Target, a NUDIX domain-containing protein from Rhodomicrobium: MQMINEELIGHLRQKAEHNGIEKLVVGAIIQRDGGVLILRRSPDEAFLAGLHEIPSGGVEPGEDLLAALSREIKEETGLTVATVRGYVNAFDYMSGSGRRTRQLNFIVEVDDGPVTLNPEEHDAFLWADPASEEFADLNMSDETSDCILRSGPAR

Starting design, a 69-residue minibinder: MTDEEELERIARAAKRMRRYYRVLVRLAEEGEGSEAVARVIEIMRRSFEAGGDDEVFEAFVRAFMALQQ

Backbone model:
């Protein structure tokens, strides 16, 4: 896990450009009270319906990475970021439109507010302890599972 | 059926072990320090301790550490 500062953020953007990445996505490992916030994709989604995932979304043109992270978290969960504790890792994939995409994953702490979902995108959520069988049994991609495990026990 | 339940428990433990192993190998390949490895091992410890599988956890850690020599 790397500490957040302007140098790291600039490095992540420059590295993505050098590597030919066409789209940046930010992902949030939200920790609260010993759990990580996991969302379930709506069965009405055209892509990966029913998959459990962490909050994530695309960085807009000209948008700062941390601003994108706060915006996506607020949009998808209604939660307000209190602290971005660190950067965990990245993984690459091809988007549905064929763009080379890099998802950058961050550990985030949030205020004590309730989770409010957009039901068109996600129809359920849970706070799961990464060490629990409940977490292990979730329908989750290897890349999402791995970034959560890399972040260590949830605070 | 106790035997069937036991086989299912073993299958779940094996699935978790494979996942932890994958993450630990990736960390080693990336040259990550002992702190990153320790974070994953702590999740493993809690996971297998809760399931009563302390022997599986200890055997894994012993074998993994031997491979890193």
């Amino acid at each position: 896990m790397q500490m957040i500062n302007e140098e790291l953020i600039g490095h992540l953007r420059q590295k993505a450009e050098h590597n030919g990445i066409e789209k940046l996505v930010v992902g949030a490992i939200i920790q609260r009270d010993g759990g990580v916030l996991i969302l379930r994709r709506s069965p009405d989604e055209a892509f990966l319906a029913g998959l459990h995932e962490i909050p994530s979304g695309g960085v807009e043109p000209g948008e700062d990475l941390l601003a994108a992270l706060s915006r996506e978290i607020k949009e998808e969960t209604g939660l307000t970021v209190a602290t971005v504790r660190g950067y965990v890792n990245a993984f690459d994939y091809m988007s549905g439109s064929g763009r080379r995409t890099r998802q950058l994953n961050f550990i985030v702490e949030v205020d004590d507010g309730p989770v409010t979902l957009n039901p068109e995108e996600h129809d359920a959520f849970l706070w799961a302890d990464p060490a629990s069988e409940e977490f292990a049994d979730l329908n989750m991609s290897d890349e999402t599972s791995d970034c959560i495990l890399r972040s260590g026990p949830a605070r | 059926m106790t035997d069937e339940e036991e086989l299912e428990r073993i299958a779940r433990a094996a699935k978790r072990m494979r996942r932890y192993y994958r993450v630990l190998v990736r960390l080693a390949e990336e040259g990550e320090g002992s702190e990153a490895v320790a974070r994953v091992i702590e999740i493993m410890r809690r996971s297998f301790e809760a399931g009563g599988d302390d022997e599986v956890f200890e055997a894994f850690v012993r074998a993994f550490m031997a491979l890193q020599q």

The site spans target residues 129 to 153, a stretch of helices and loops with many acidic side chains, and the binder meets it with two helices. Below, residues numbered above 120 are the target's and the rest are the binder's. Every structure and outcome here is computed, not measured at the bench. Each mutant is compared with the template, the best design so far.

What do I43V and R46W do on the second helix? Ile43 lies against Pro130, Ala131, Leu149, Gly152 and Pro153, and Arg46 against Pro153.

Result: The calculation disfavors the mutant. Trp46 still meets Pro153, but the shorter Val43 misses Leu149, which may loosen the nonpolar packing.

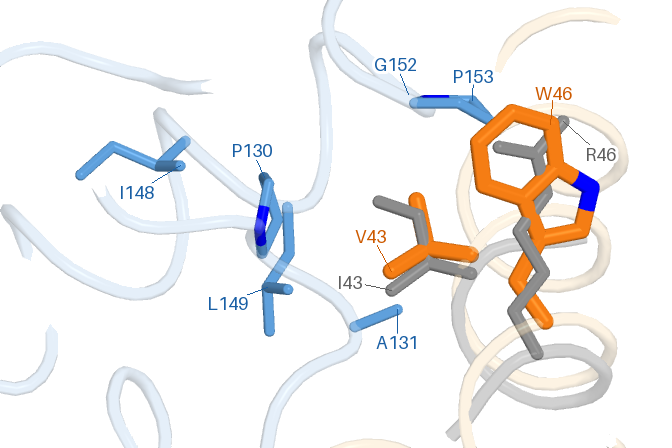
I43V and R46W near Leu149 and Pro153, with old side chains gray, new ones orange and target residues blue. The close-ups each come from a single predicted structure, whose polar contacts are dashed; the text follows the consensus of the predictions, so the two can differ.

What follows from R22K and E42H? Arg22, on the first helix, forms salt bridges with Asp142 and Asp146, while Glu42 touches Pro153.

Result: The pair is disfavored. His42 stays on Pro153, but Lys22 bridges only to Asp142, and Arg26 now lies near the like-charged Arg150. Poorer charge pairing may contribute.

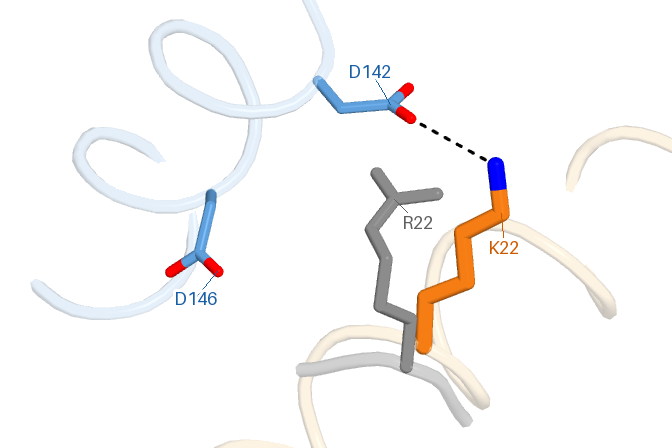
R22K beside Asp142 and Asp146.

How do V23T and S47L fare? Val23 rests on Asp146 and Leu149, and Ser47 hydrogen-bonds to the Ala131 backbone.

Result: This mutant is favored and becomes the template. Thr23 keeps Leu149 and hydrogen-bonds to Asp146, suiting a spot that is part polar, part greasy. Leu47 spreads across Ala131, Ser132 and Glu133, and Arg16 gains a salt bridge to Asp137. Either swap could be responsible.

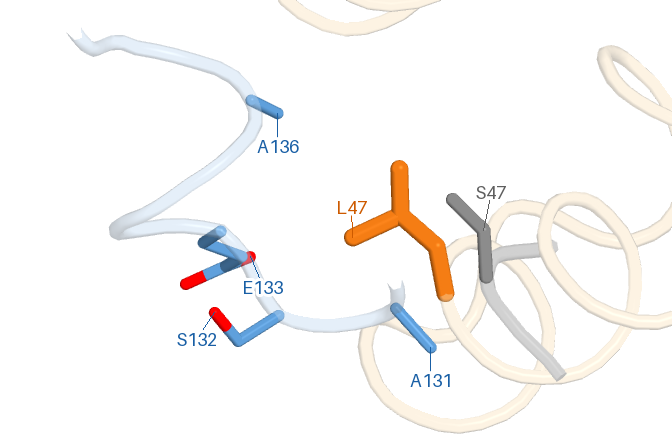
S47L with Ala131, Ser132, Glu133 and Ala136.

What about R26M with R46P? In this template, Arg26 pairs with Glu143 and Asp146, and Arg46 leans on Ala131.

Result: The calculation strongly disfavors them and cannot place the binder reliably. Methionine has no charge to offer the acids, and proline probably disrupts the second helix.

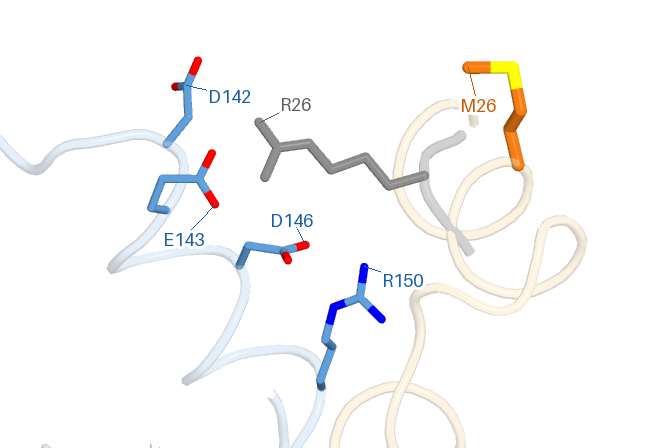
R26M near Glu143 and Asp146, overlaid on the template's pose.

What happens with E30R and R46F? Glu30 forms a salt bridge with Arg150, and Arg46 contacts Ala131.

Result: Both together are strongly disfavored, and the binding mode is uncertain. Arg30 would face another positive charge, a plausible cause, though Phe46 may also matter.

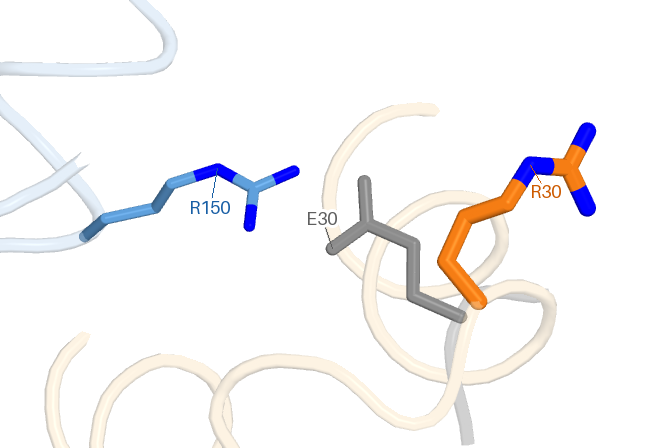
E30R beside Arg150, overlaid on the template's pose.

How does the first helix respond to R19N and R26T? Arg19 hydrogen-bonds to the backbone of Phe135, Ala136, Leu138 and Met140 and touches Ser145. Arg26 bridges Glu143 and Asp146.

Result: The mutant is heavily disfavored, with no dependable placement. Both replacements are short and neutral, so they probably cannot reach or complement those partners.

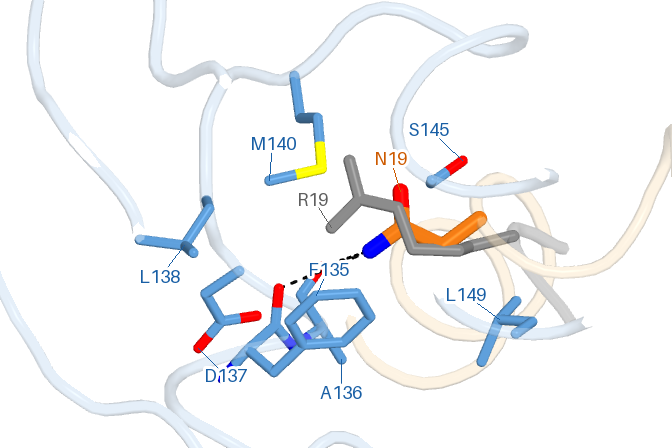
R19N with Phe135, Ala136, Leu138 and Met140.

What comes of R26H and R46W? They replace the arginines that meet Glu143 and Asp146, and Ala131, respectively.

Result: The calculation strongly disfavors this pair and settles on no clear complex. The earlier Trp46 mutant still docked, which casts suspicion on the shorter, mostly neutral His26, although the template was different then.

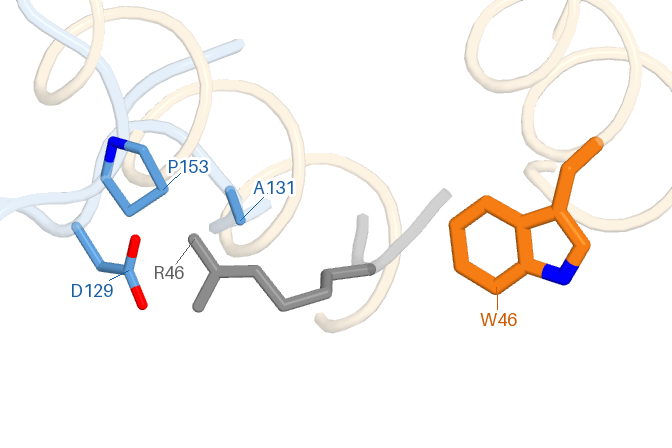
R46W near Asp129, Ala131 and Pro153, overlaid on the template's pose.

Where do L27R and I43L lead? Leu27 lies along Arg150, and Ile43 covers the patch around Pro130 and Leu149.

Result: They are strongly disfavored, leaving the pose in doubt. Arg27 may repel Arg150, and leucine's different branching may fit the patch less well.

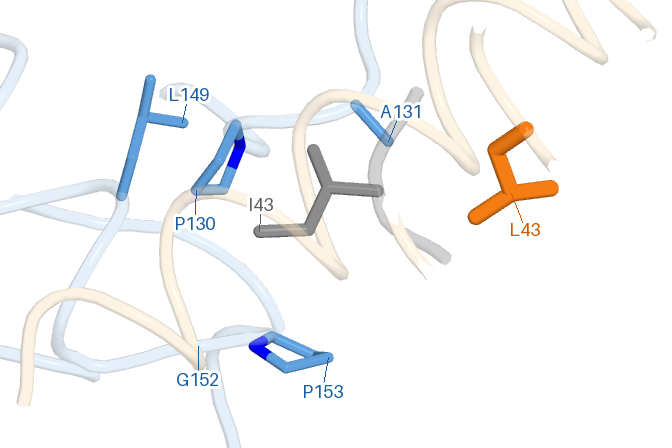
I43L near Pro130, Ala131 and Leu149, overlaid on the template's pose.

What is the effect of L27N and E30D? Both original residues meet Arg150, Leu27 by packing and Glu30 by charge.

Result: This mutant is strongly disfavored and has no trustworthy pose. Asparagine offers less nonpolar surface, while aspartate keeps the charge but may fall short of Arg150.

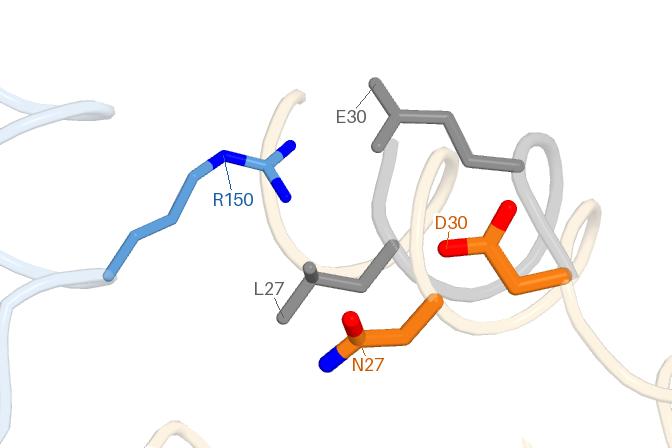
L27N and E30D beside Arg150.

What do G33P and G51A bring? Gly33 sits in a loop without lasting target contact, and Gly51, on the second helix, only grazes Glu133.

Result: The calculation favors the mutant, which becomes the template. Ala51 now rests against Glu133, while Pro33 stays clear of the target. Alanine may steady the helix and proline the loop, but their contributions cannot be separated.

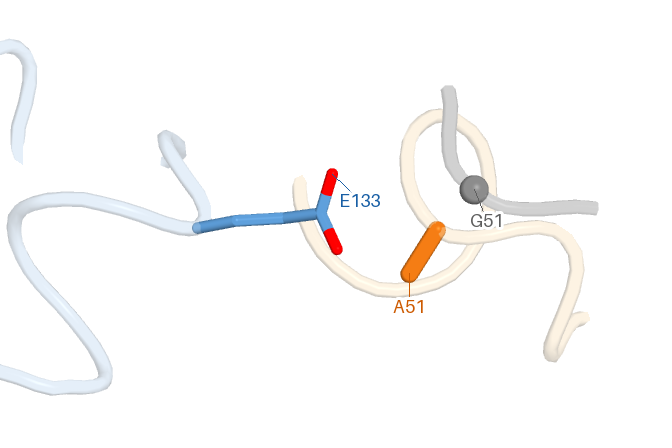
G51A beside Glu133.

How does this template take R16L and A28L? Arg16 lies on Glu133 and Ala136 and forms salt bridges with Glu133 and Asp137. Ala28 has no regular target partner.

Result: The swaps are disfavored. Leu16 touches only Glu133, and Leu28 finds no partner. The lost salt bridges are the likeliest cost.

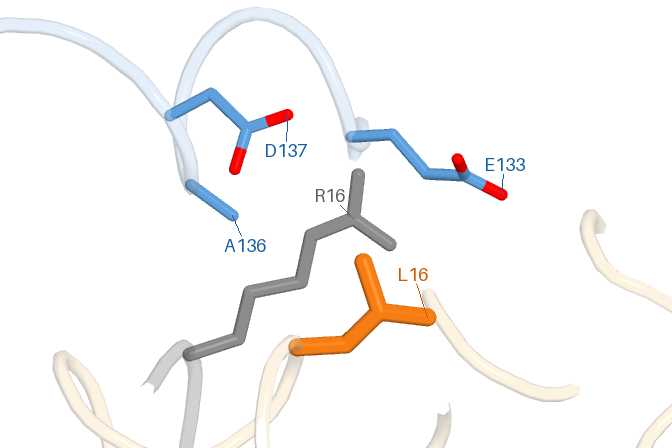
R16L with Glu133, Ala136 and Asp137.

What if R16L accompanies I43G? Arg16 pairs with Glu133 and Asp137, and Ile43 here covers Pro130, Ala131 and Leu149.

Result: The calculation disfavors this by a wide margin. Leu16 shifts onto Ala131, Ser132 and Ala136, Gly43 merely brushes the target, and Arg19 loses its bonds to Ala136 and Met140. Removing the isoleucine side chain probably lets the binder slip.

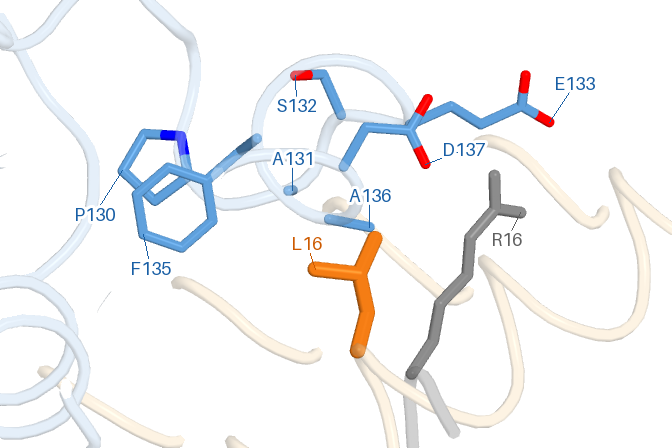
R16L near Ala131, Ser132 and Ala136.

And R16L with R22K? Besides the Arg16 bridges, this involves Arg22, which both packs and pairs with Asp142.

Result: The mutant is disfavored. Lys22 keeps the salt bridge without the packing, and Leu16 meets only Glu133. Losing charge at position 16 again seems relevant.

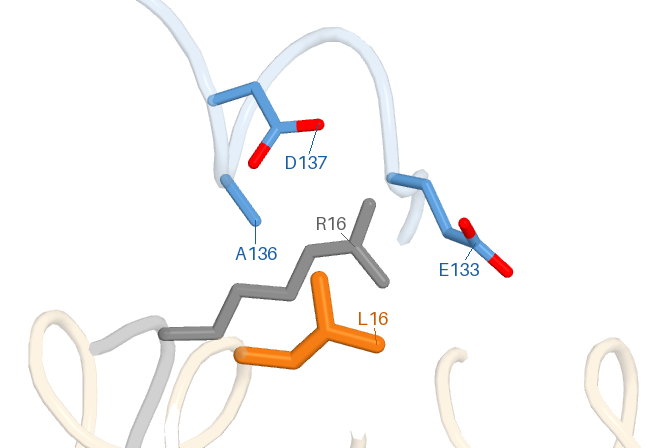
R16L beside Glu133 and Asp137.

How does R16L combine with R26K? Arg16 bridges Glu133 and Asp137, and Arg26 bridges Glu143 and Asp146.

Result: The calculation disfavors the combination. Leu16 touches only Glu133, while Lys26 holds Asp146, loses Glu143 and sits near Arg150. Unlike the mutants with neutral residues at 26, this one still docks, suggesting that the charge matters.

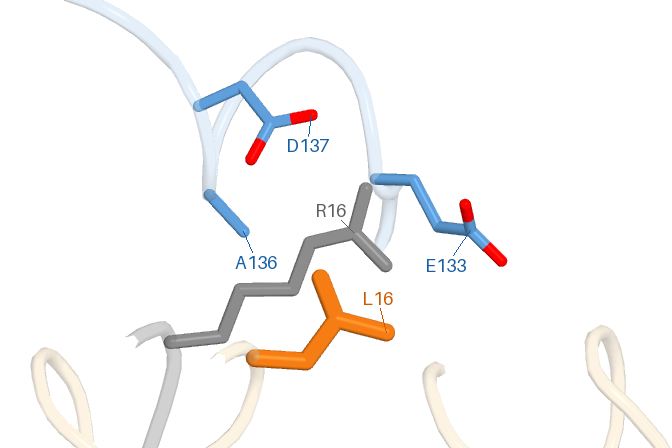
R16L with Glu133, Ala136 and Asp137.

What do L27A and A50N change? Leu27 rests against Arg150, and Ala50 hardly reaches Glu133.

Result: They are strongly disfavored, and no convincing complex emerges. Alanine would give up packing along the Arg150 side chain, and asparagine may weaken the second helix.

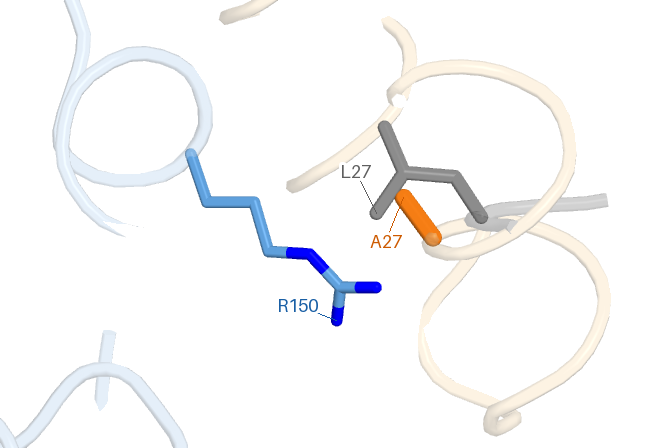
L27A beside Arg150.

What happens under R19Y and T23V? Arg19 bonds to the target backbone between Phe135 and Met140. Thr23 bonds to Asp146 and touches Leu149.

Result: The calculation strongly disfavors the pair, with docking unresolved. Valine gives up the hydroxyl, but the starting design docked with it, so the rigid, uncharged Tyr19 is the likelier problem.

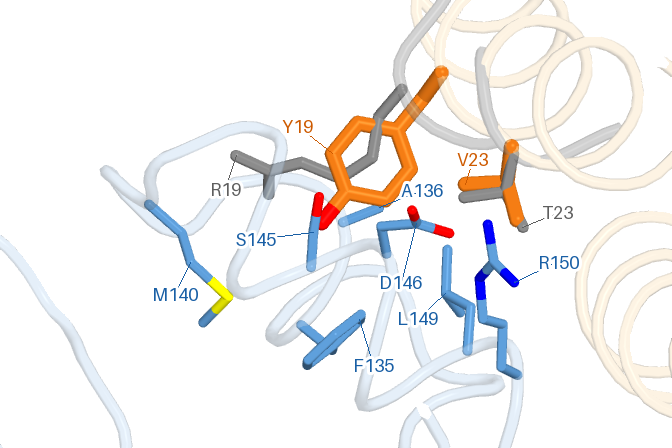
R19Y and T23V near Phe135, Met140, Asp146 and Leu149.

What about R19K and A51Q? Arg19 engages that same backbone stretch, and Ala51 touches Glu133.

Result: The mutant is strongly disfavored. Lys19 keeps the bonds to Phe135, Ala136 and Leu138 but misses Met140, and Gln51 still meets Glu133. Lysine lacks arginine's broad hydrogen-bonding head, yet these modest changes do not fully explain so large a drop.

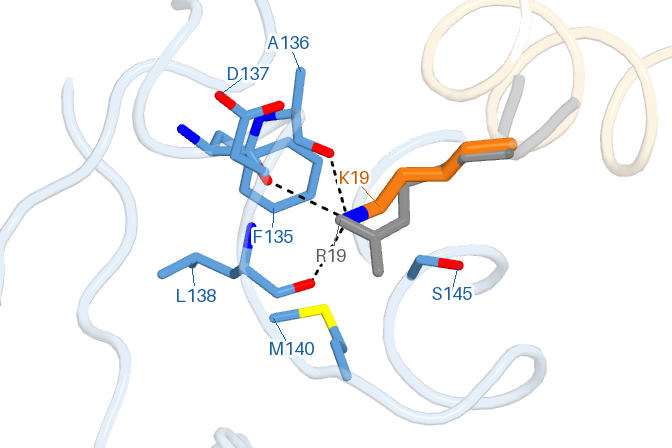
R19K with Phe135, Ala136, Leu138 and Met140.

How do I43G and R46L play out? Ile43 covers Pro130, Ala131 and Leu149, while Arg46 touches Ala131 and, in this template, bridges to Asp129.

Result: The calculation heavily disfavors them and gives no reliable pose. The second helix would lose both nonpolar packing and a charge pair, which probably undermines its hold.

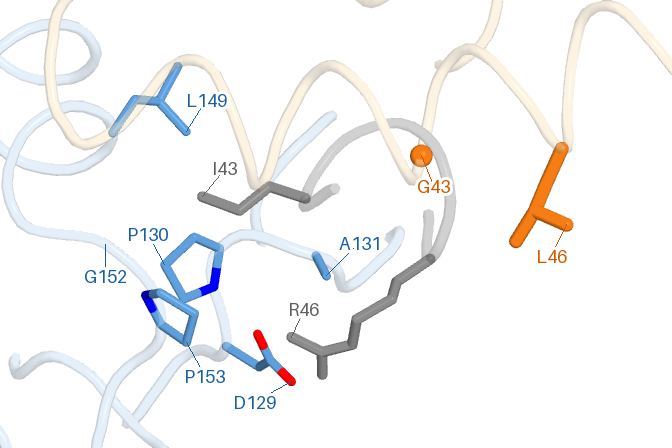
I43G and R46L near Asp129, Pro130 and Leu149, overlaid on the template's pose.

What do R19Y and R46K do? Arg19 bonds to the backbone from Phe135 to Met140, and Arg46 pairs with Asp129.

Result: This mutant is strongly disfavored, its position on the target uncertain. Lys46 preserves the charge, so suspicion again falls on tyrosine, which is unlikely to reproduce the Arg19 hydrogen bonds.

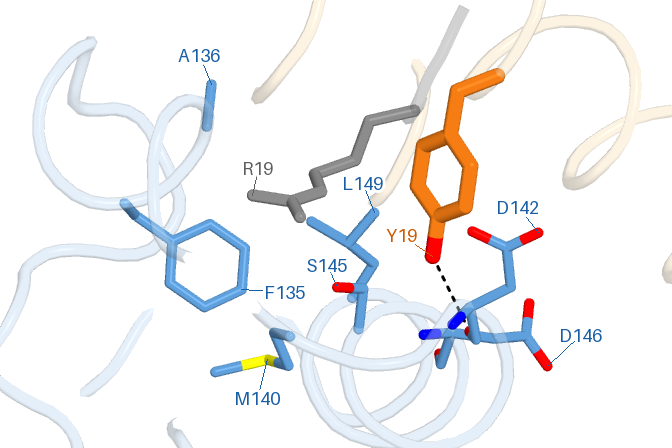
R19Y near Phe135, Ala136, Met140 and Ser145.

The best design carries V23T, S47L, G33P and G51A. The calculation favors it far above the start and models its interface with confidence.

Final design: MTDEEELERIARAAKRMRRYYRTLVRLAEEGEPSEAVARVIEIMRRLFEAAGDDEVFEAFVRAFMALQQ

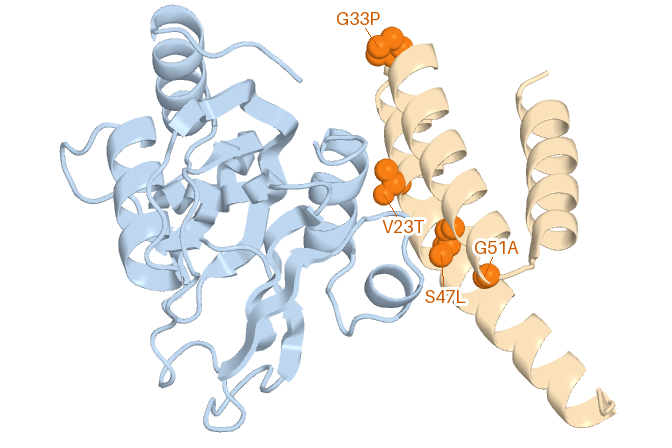
The final complex, with the target pale blue, the binder pale orange and side chains changed from the start as orange spheres.

Because swaps came in pairs, lessons about single positions are inferences. The predictions favor a first helix lined with arginines: Arg16 for Glu133 and Asp137, Arg19 for the backbone from Phe135 to Met140, Arg22 for Asp142, and Arg26 for Glu143 and Asp146. Between them, Thr23 offers Asp146 a hydroxyl, and Tyr20, never varied, packs on Phe135, Ala136 and Leu149. The target's Arg150 is best met by the nonpolar Leu27 and acidic Glu30.

On the second helix, the predictions favor Ile43 over Pro130, Ala131 and Leu149, Arg46 near Asp129, and the nonpolar Leu47 and Ala51 by Glu133. They argue against replacing the interface arginines, even with lysine, putting positive charge opposite Arg150, shrinking positions 27 or 43, and placing proline within the second helix.